What the addiction module killer protein asks of a minibinder

The target is the addiction module killer protein from Halobacteriovoraceae, possibly one domain of it.

Target sequence: MKIIKSSKFHKWYKKIDLTQKIQADVRITRILVDSHFGVFKKIDDIYELKFKTGLRVYYSFDGLQLILLLNGGRKNTKRDQNNDIEQAKVIYEEYLNGKSI

Starting binder sequence: QEYAEQEVDITGGTRKERMLRALAQIVRSLKGETDLDELIDMIYEAAKEDGVTKAELERAVEKELQ

All the structures and binding results described here are computed; none has been measured in a laboratory.

What happens when the starting design, our first template, takes four mutations at once, E2K + A4G + L23E + L30V? Near the binder's N-terminus, E2 hydrogen-bonds to the target's S7, partly backbone to backbone, and A4 pairs its backbone with the target's K5. On helix 1, L23 only brushes the target's V26, while L30 lies loosely near Y13, L18, K21, I22 and D25.

Predicted binding is essentially unchanged, so the template stays as it is. K2 keeps only a faint touch on S7, but G4 holds the backbone pairing with K5, which a side-chain swap need not disturb. E23 now rests against the target's T29, and V30 against L18 and K21. Gains and losses may simply offset each other.

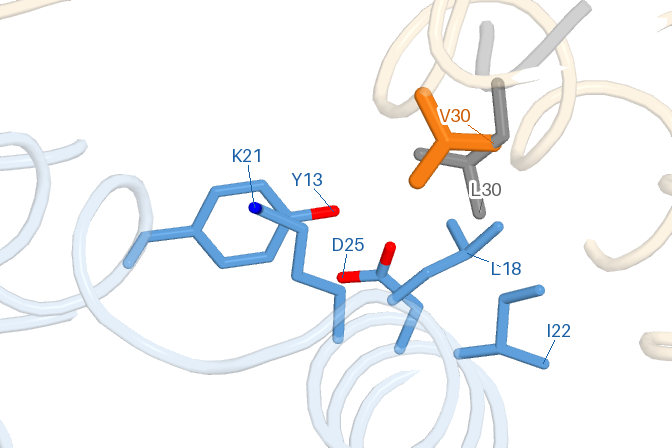
Close-up of L30V, with the old side chain in gray, the new one in orange and the target's Y13, L18, K21, I22 and D25 in blue. Throughout, dashed lines are the polar contacts of just the one model drawn; the description keeps to bonds found in a majority of the models.

Does helix 1 need the arginine at position 18? R18 lies against the target's V33, and the mutation R18G removes its whole side chain.

Predicted binding is stronger, and G18 joins the template. The glycine has no steady contact of its own, but the binder's I10 now reaches the target's V33 and H36, and T11 also meets H36. One possible reading is that losing a bulky side chain leaves room for I10 to settle there.

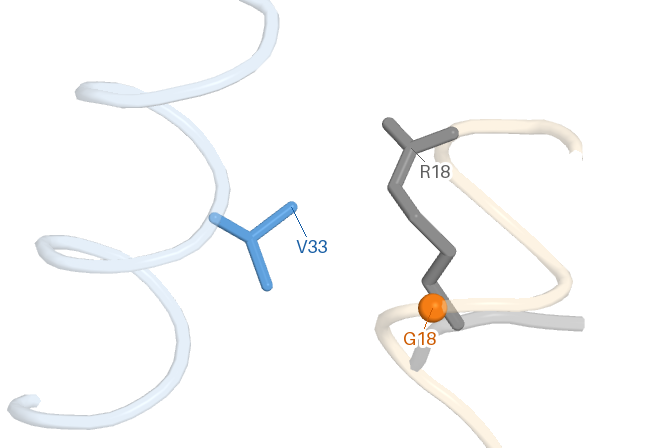
Close-up of R18G, with the target's V33 drawn.

Could a charge serve better than grease at position 30? This round tries L30R + E49L. L30 still makes only loose contact with the target's Y13, L18, K21, I22 and D25, and E49, in a loop near the C-terminus, touches nothing.

The prediction barely moves, and neither mutation is kept. R30 looks busy: it forms a salt bridge with the target's D25, hydrogen-bonds to Y13 and lies along K21. L49 remains idle. Meanwhile the binder's V8 loses its backbone bond to the target's M1 and its contact with I3, which may cancel what the new charge pair brings.

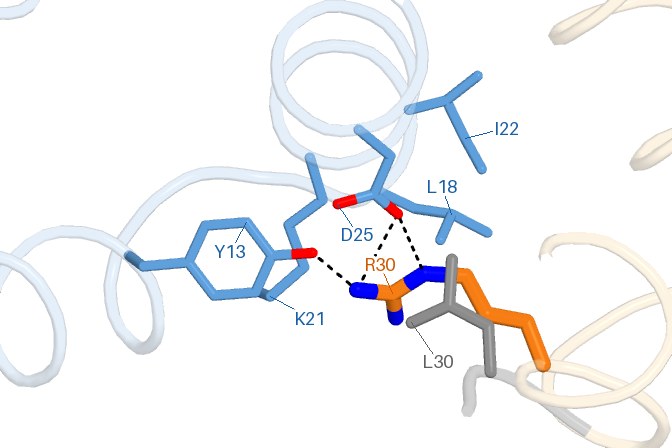
Close-up of L30R, with the target's Y13, L18, K21, I22 and D25 drawn.

What if several contact residues are resized together, as Q1F + T11S + I26V + M42F? Q1 has no steady contact, and T11 touches the target's M1 and H36. On helix 1, I26 sits against D25 and V26; on helix 2, M42 covers L18, T19 and I22.

Predicted binding is weaker, and the template stands. F1 does find partners in the target's S6, I91, E94 and Y95. Elsewhere contact shrinks: S11 only grazes H36, V26 of the binder keeps D25 but not the target's V26, and F42 keeps only I22. The thinner helix contacts may outweigh the new aromatic one, though the four mutations cannot be separated here.

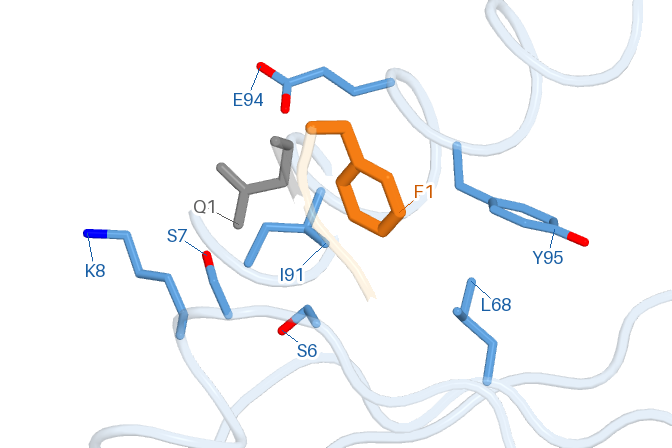
Close-up of Q1F, with the target's S6, S7, K8, L68, I91, E94 and Y95 drawn.

How much does the side chain matter at position 4, where A4 meets the target's K5 through its backbone? The single mutation A4E puts a negative charge on this strand.

Very little, it seems: the prediction is level with the template, which keeps A4. E4 makes the same backbone pairing with K5 and no other steady contact. The shared backbone bond probably explains the tie.

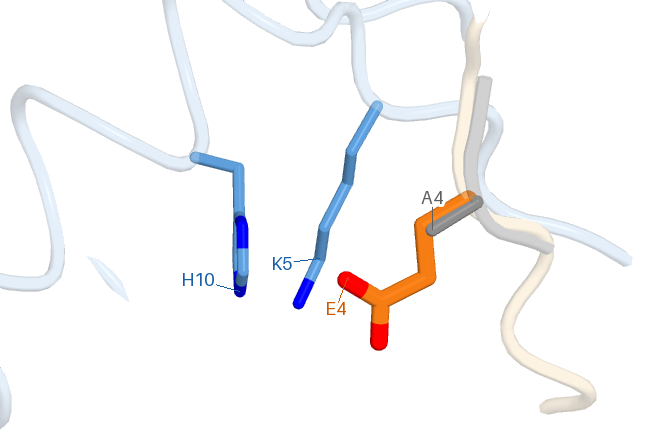
Close-up of A4E, with the target's K5 and H10 drawn.

Can the binder's first strand give up its aromatic residue? The mutations are E2D + Y3Q + G13Y + A46M. E2 pairs its backbone with the target's S7. Y3 lies against I4, S6 and Y95, and its side chain hydrogen-bonds to the backbone of I91 and Y95. G13, in a loop, brushes F37, and A46, on helix 2, touches V26.

Predicted binding drops, and all four are set aside. D2, Q3 and Y13 have no steady target contact. M46 does better, reaching the target's I22, Q23 and V26 while its backbone bonds to R30, but that does not rescue the design. Polar glutamine is probably a poor stand-in for tyrosine beside greasy I4, although the blame cannot be assigned to one mutation.

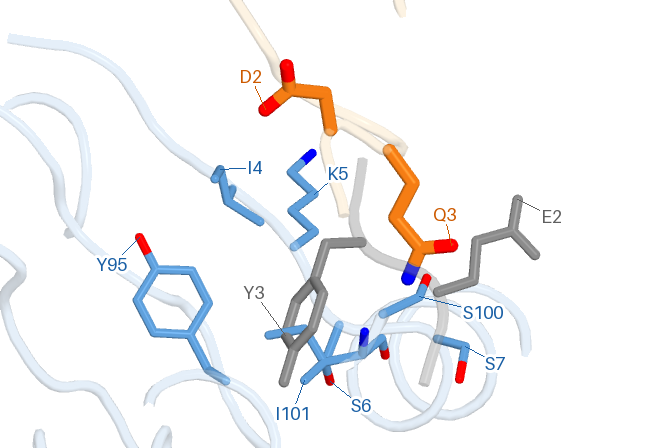
Close-up of Y3Q and E2D, with the target's I4, K5, S6, S7, Y95, S100 and I101 drawn.

Are the acids facing the target's lysine-bearing edge essential? This round combines E5D + E7A + A22G + L23R. E5 forms a salt bridge with the target's K2 and touches I4. E7 also lies on K2, and its side chain hydrogen-bonds to the backbone of M1. On helix 1, A22 grazes T29 and L23 rests on V26.

Predicted binding holds about level, and the template is not updated. D5 only skims I3, I4, K5 and H10, and the salt bridge is gone. A7 sits against K2 and I3, and G22 still grazes T29. R23 touches V26 and hydrogen-bonds to T29, but comes close to the target's R30, a like charge. The new helix contacts may compensate for the lost charge pair.

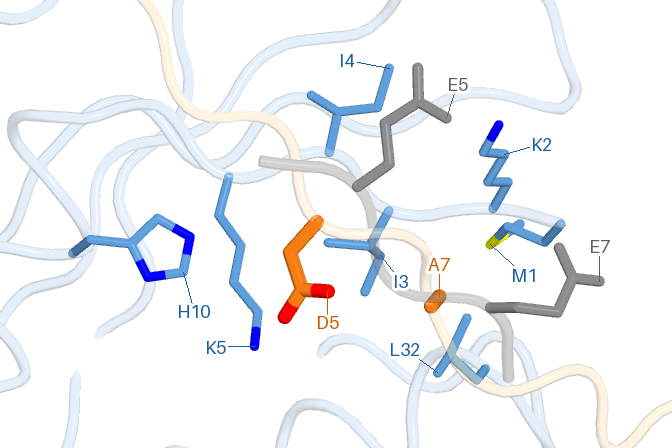
Close-up of E5D and E7A, with the target's M1, K2, I3, I4, K5, H10 and L32 drawn.

What does one small polar change do in the middle of helix 1? I26 presses against the target's D25 and V26, and I26T is the only mutation.

Predicted binding is weaker, so I26 stays. T26 still touches D25 but loses the target's V26, and a new contact between the binder's A22 and T29 does not make up for it. Threonine is more polar than isoleucine, which probably suits a valine less well.

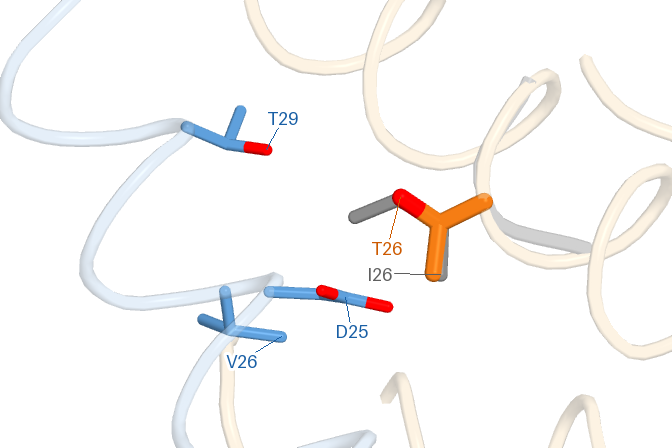
Close-up of I26T, with the target's D25, V26 and T29 drawn.

Would grease do on the first strand, with Y3I + A4I? Y3 still contacts I4, S6 and Y95 and hydrogen-bonds to the backbone of I91 and Y95, while A4 has its backbone pairing with K5.

The result is a near tie, and the template keeps Y3 and A4. I3 holds on to the target's I4 but gives up its other partners. I4 of the binder keeps the backbone pairing and adds contact with the target's H10. Hydrophobic contact at both positions may be enough to balance the loss of tyrosine's hydrogen bonds.

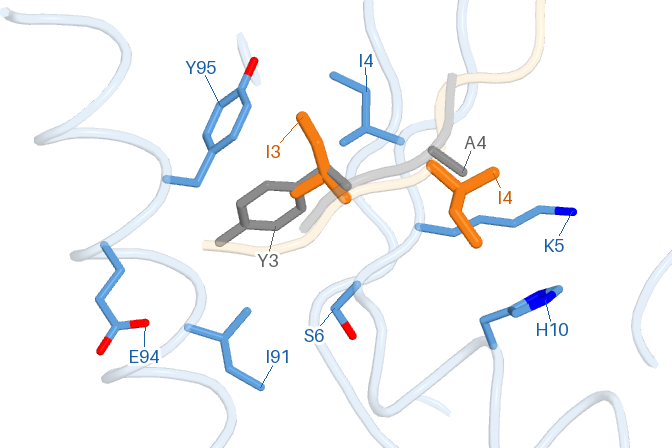
Close-up of Y3I and A4I, with the target's I4, K5, S6, H10, I91, E94 and Y95 drawn.

Can polar and charged residues replace two greasy ones, in I10T + I26R? Loop residue I10 touches the target's M1, L32, V33 and H36, and I26 again covers D25 and V26.

Predicted binding is weaker, and both isoleucines remain. T10 has no steady contact. R26 stays beside D25 but leaves the target's V26. Both swaps remove hydrophobic contact, a likely cause, though the pair does not show which matters more.

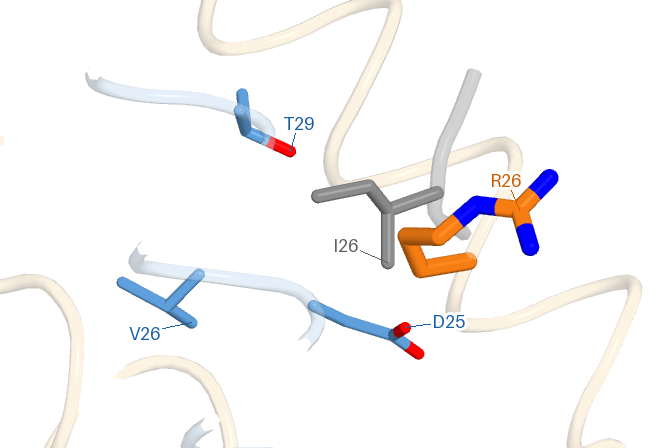
Close-up of I26R, with the target's D25, V26 and T29 drawn.

What if an idle position on helix 1 is given a positive charge? The mutations are S29R + E49Q, and neither S29 nor E49 touches the target.

Predicted binding is stronger, and both mutations enter the template. R29 forms a salt bridge with the target's D25, while Q49 remains without contact. Y3 and Q6 also gain contact with K5, although V8 loses its backbone bond to M1. The opposite charges of R29 and D25 offer the likeliest reason, but the two mutations arrived together.

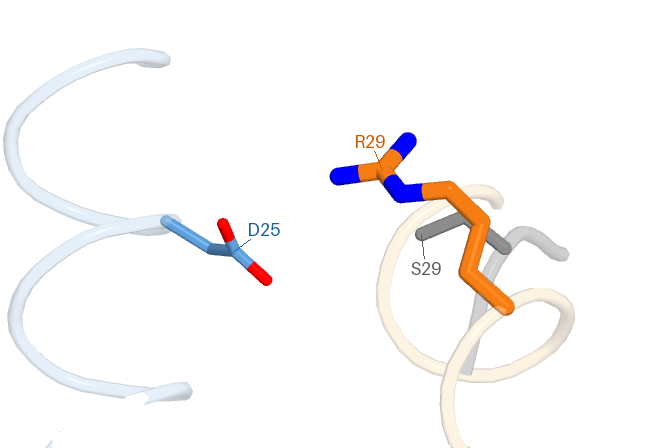
Close-up of S29R, with the target's D25 drawn.

Now four positions move together: A4E + Q6L + G18R + I43V. What should we expect? A4 pairs its backbone with the target's K5. Q6, in the neighboring loop, has a backbone pairing with I3, a hydrogen bond to K5 and contact with L32. G18 grazes V33, and I43, on helix 2, rests on I22.

Predicted binding is stronger again, and all four are carried forward, including the arginine restored at position 18. E4 and L6 keep their backbone pairings, and L6 trades its contacts with K5 and L32 for one with I3. R18 merely grazes V33, and V43 stays on I22. Leucine against isoleucine is a sensible hydrophobic match, but this set does not isolate its effect.

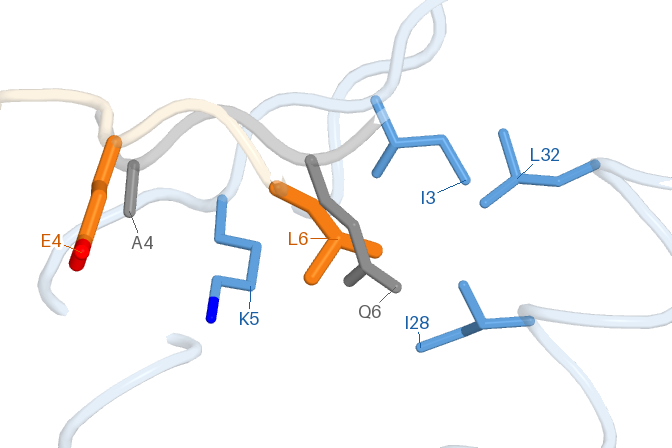
Close-up of Q6L and A4E, with the target's I3, K5, I28 and L32 drawn.

Do residues outside the contact area matter? E7D + E45Q tests one in the N-terminal loop and one on helix 2, and in the current template neither E7 nor E45 touches the target.

Predicted binding does not shift noticeably, and E7 and E45 stay. D7 and Q45 are equally detached, though the binder's E4 now meets K5 and its L30 meets K21. With no direct contact to change, a flat result is unsurprising.

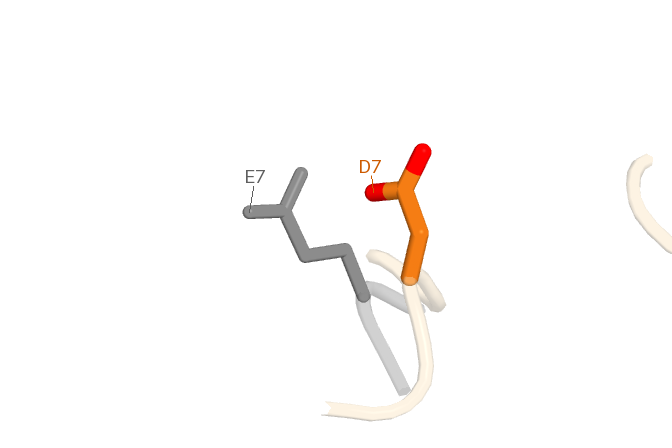
Close-up of E7D, where no target residue is close enough to be drawn.

Is an aromatic ring welcome on helix 1? In E2S + M19F, E2 pairs its backbone with the target's S7, and M19 lies against T29 and V33.

Predicted binding is weaker, and the template is left alone. S2 keeps its backbone pairing, and F19 even adds R30 to its existing partners. The binder's A47, however, loses the target's V26. The contacts do not clearly explain the drop; a rigid ring may simply fit less well than flexible methionine.

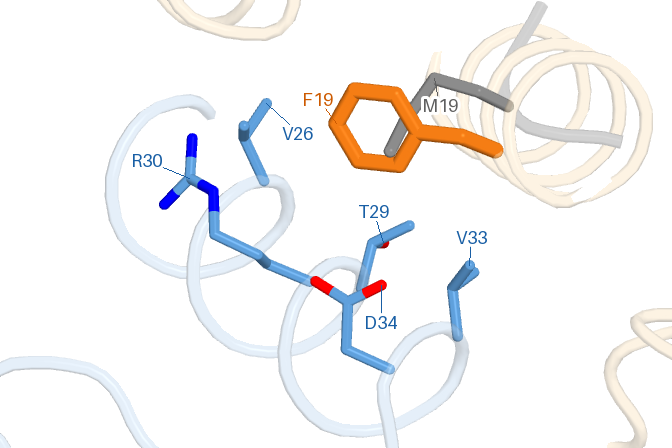
Close-up of M19F, with the target's V26, T29, R30, V33 and D34 drawn.

And if more aromatics come in, as E2S + R15W + M19F + V43W? E2 and M19 have the roles just described. R15, near the start of helix 1, forms a salt bridge with the target's D34, and V43 rests on I22.

Predicted binding is much weaker, and nothing is kept. S2 still pairs with S7, W15 lies on R30 and D34, F19 reaches V26, T29, R30 and V33, and W43 stays on I22. Yet the salt bridge is gone, and Q1 loses S6, S7 and I91 at the other end. Tryptophan cannot replace arginine's positive charge, which may be part of the cost, but four mutations share it.

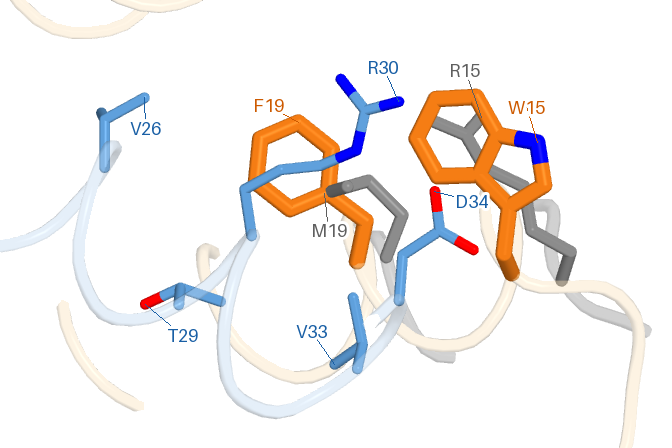
Close-up of M19F and R15W, with the target's V26, T29, R30, V33 and D34 drawn.

What does position 49 contribute by itself? Q49E restores the original glutamate in a loop where Q49 touches nothing.

The prediction stays flat, and Q49 remains in the template. E49 is just as idle. This suggests that the earlier gain from S29R + E49Q came mainly from the arginine, although the surrounding template has changed since then.

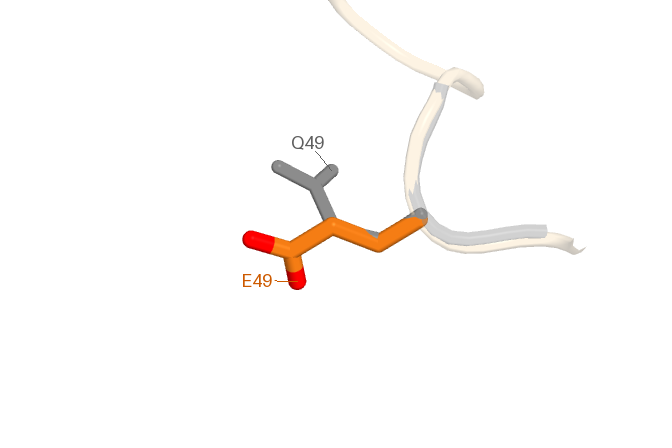
Close-up of Q49E, where no target residue is close enough to be drawn.

Can hydrophobic contact stand in for a charge pair? In V8I + R15L, V8 is a loop residue resting on the target's L32, and R15 holds its salt bridge with D34.

Predicted binding is much weaker, and the template keeps V8 and R15. I8 pairs its backbone with M1 and touches I3, while L15 settles on V33. These are reasonable contacts, but uncharged leucine leaves D34 without its partner, and Q1 again loses S6 and I91. The lost charge pair is a plausible cause, though V8I may contribute.

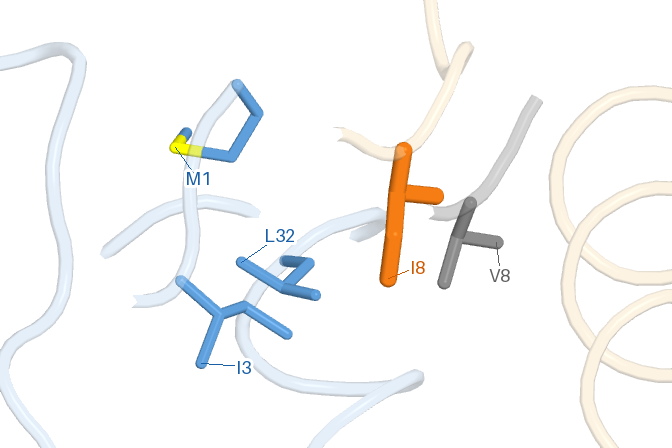
Close-up of V8I, with the target's M1, I3 and L32 drawn.

Finally for position 7, what does E7D do alone? E7 has no steady contact in this template.

Predicted binding is again about the same, and E7 stays. D7 also touches nothing, and E4 gains contact with K5. Shortening an acid that the target does not meet appears to cost nothing.

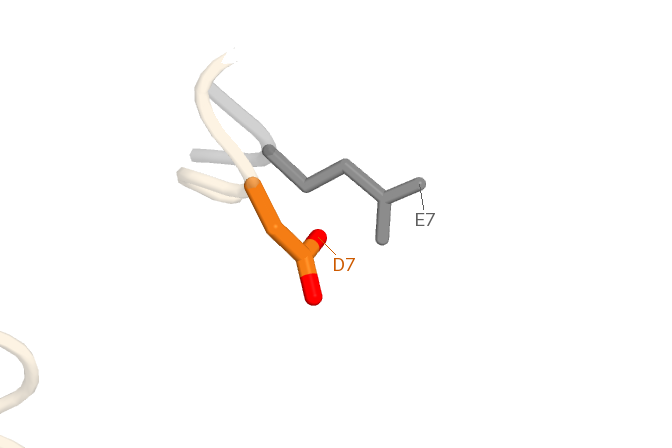
Close-up of E7D, where no target residue is close enough to be drawn.

The best design is therefore the template from the round that brought in A4E + Q6L + G18R + I43V. It differs from the start by A4E, Q6L, S29R, I43V and E49Q, and its predicted binding is much stronger than the starting design's.

Final binder sequence: QEYEELEVDITGGTRKERMLRALAQIVRRLKGETDLDELIDMVYEAAKQDGVTKAELERAVEKELQ

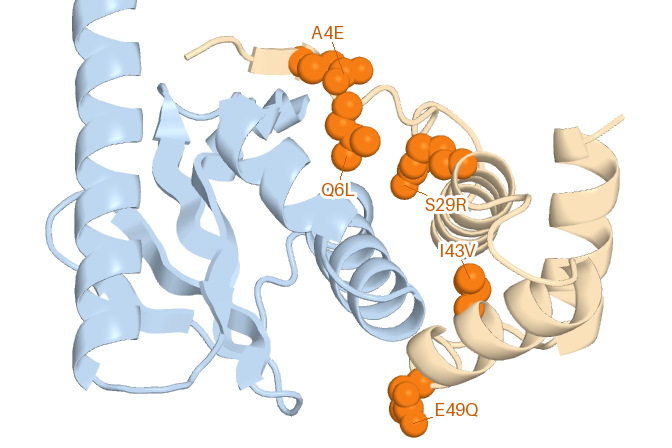
The whole final complex, with the target in pale blue, the binder in pale orange and the side chains that differ from the start as orange spheres.

What, then, does this target want from a binder? The predictions favor a greasy face on the helices, framed by well-placed charges. Position 26 gives the clearest lesson: isoleucine suits the target's D25 and V26, threonine alone weakens the prediction, and valine and arginine both appear in weaker sets. Methionine looks preferable to phenylalanine at position 19, though E2S came along both times. At position 42, methionine covers L18, T19 and I22, and its one replacement, phenylalanine, sat in a weaker set.

Charge matters where the target offers an acid. Arginine at position 15 pairs with D34, and both sets that remove it fall sharply, though never with that mutation alone. Arginine at position 29 pairs with D25 and probably accounts for most of its round's gain. D50, never mutated, keeps a salt bridge with the target's R30.

On the first strand, backbone pairing does much of the work. Position 4 accepts glycine, isoleucine or glutamate; position 3 seems to tolerate isoleucine, while glutamine appears only in a weaker set. Leucine at position 6 belongs to the best design, but its own share is unknown. Position 18 offers no simple rule, since glycine helped alone and arginine returned within a stronger set.

Positions 7 and 49 have little influence, and position 30 tolerates valine or arginine. The predictions advise against putting polar residues in place of I26, giving up R15's charge, or adding bulky aromatics to the helices without testing each one separately.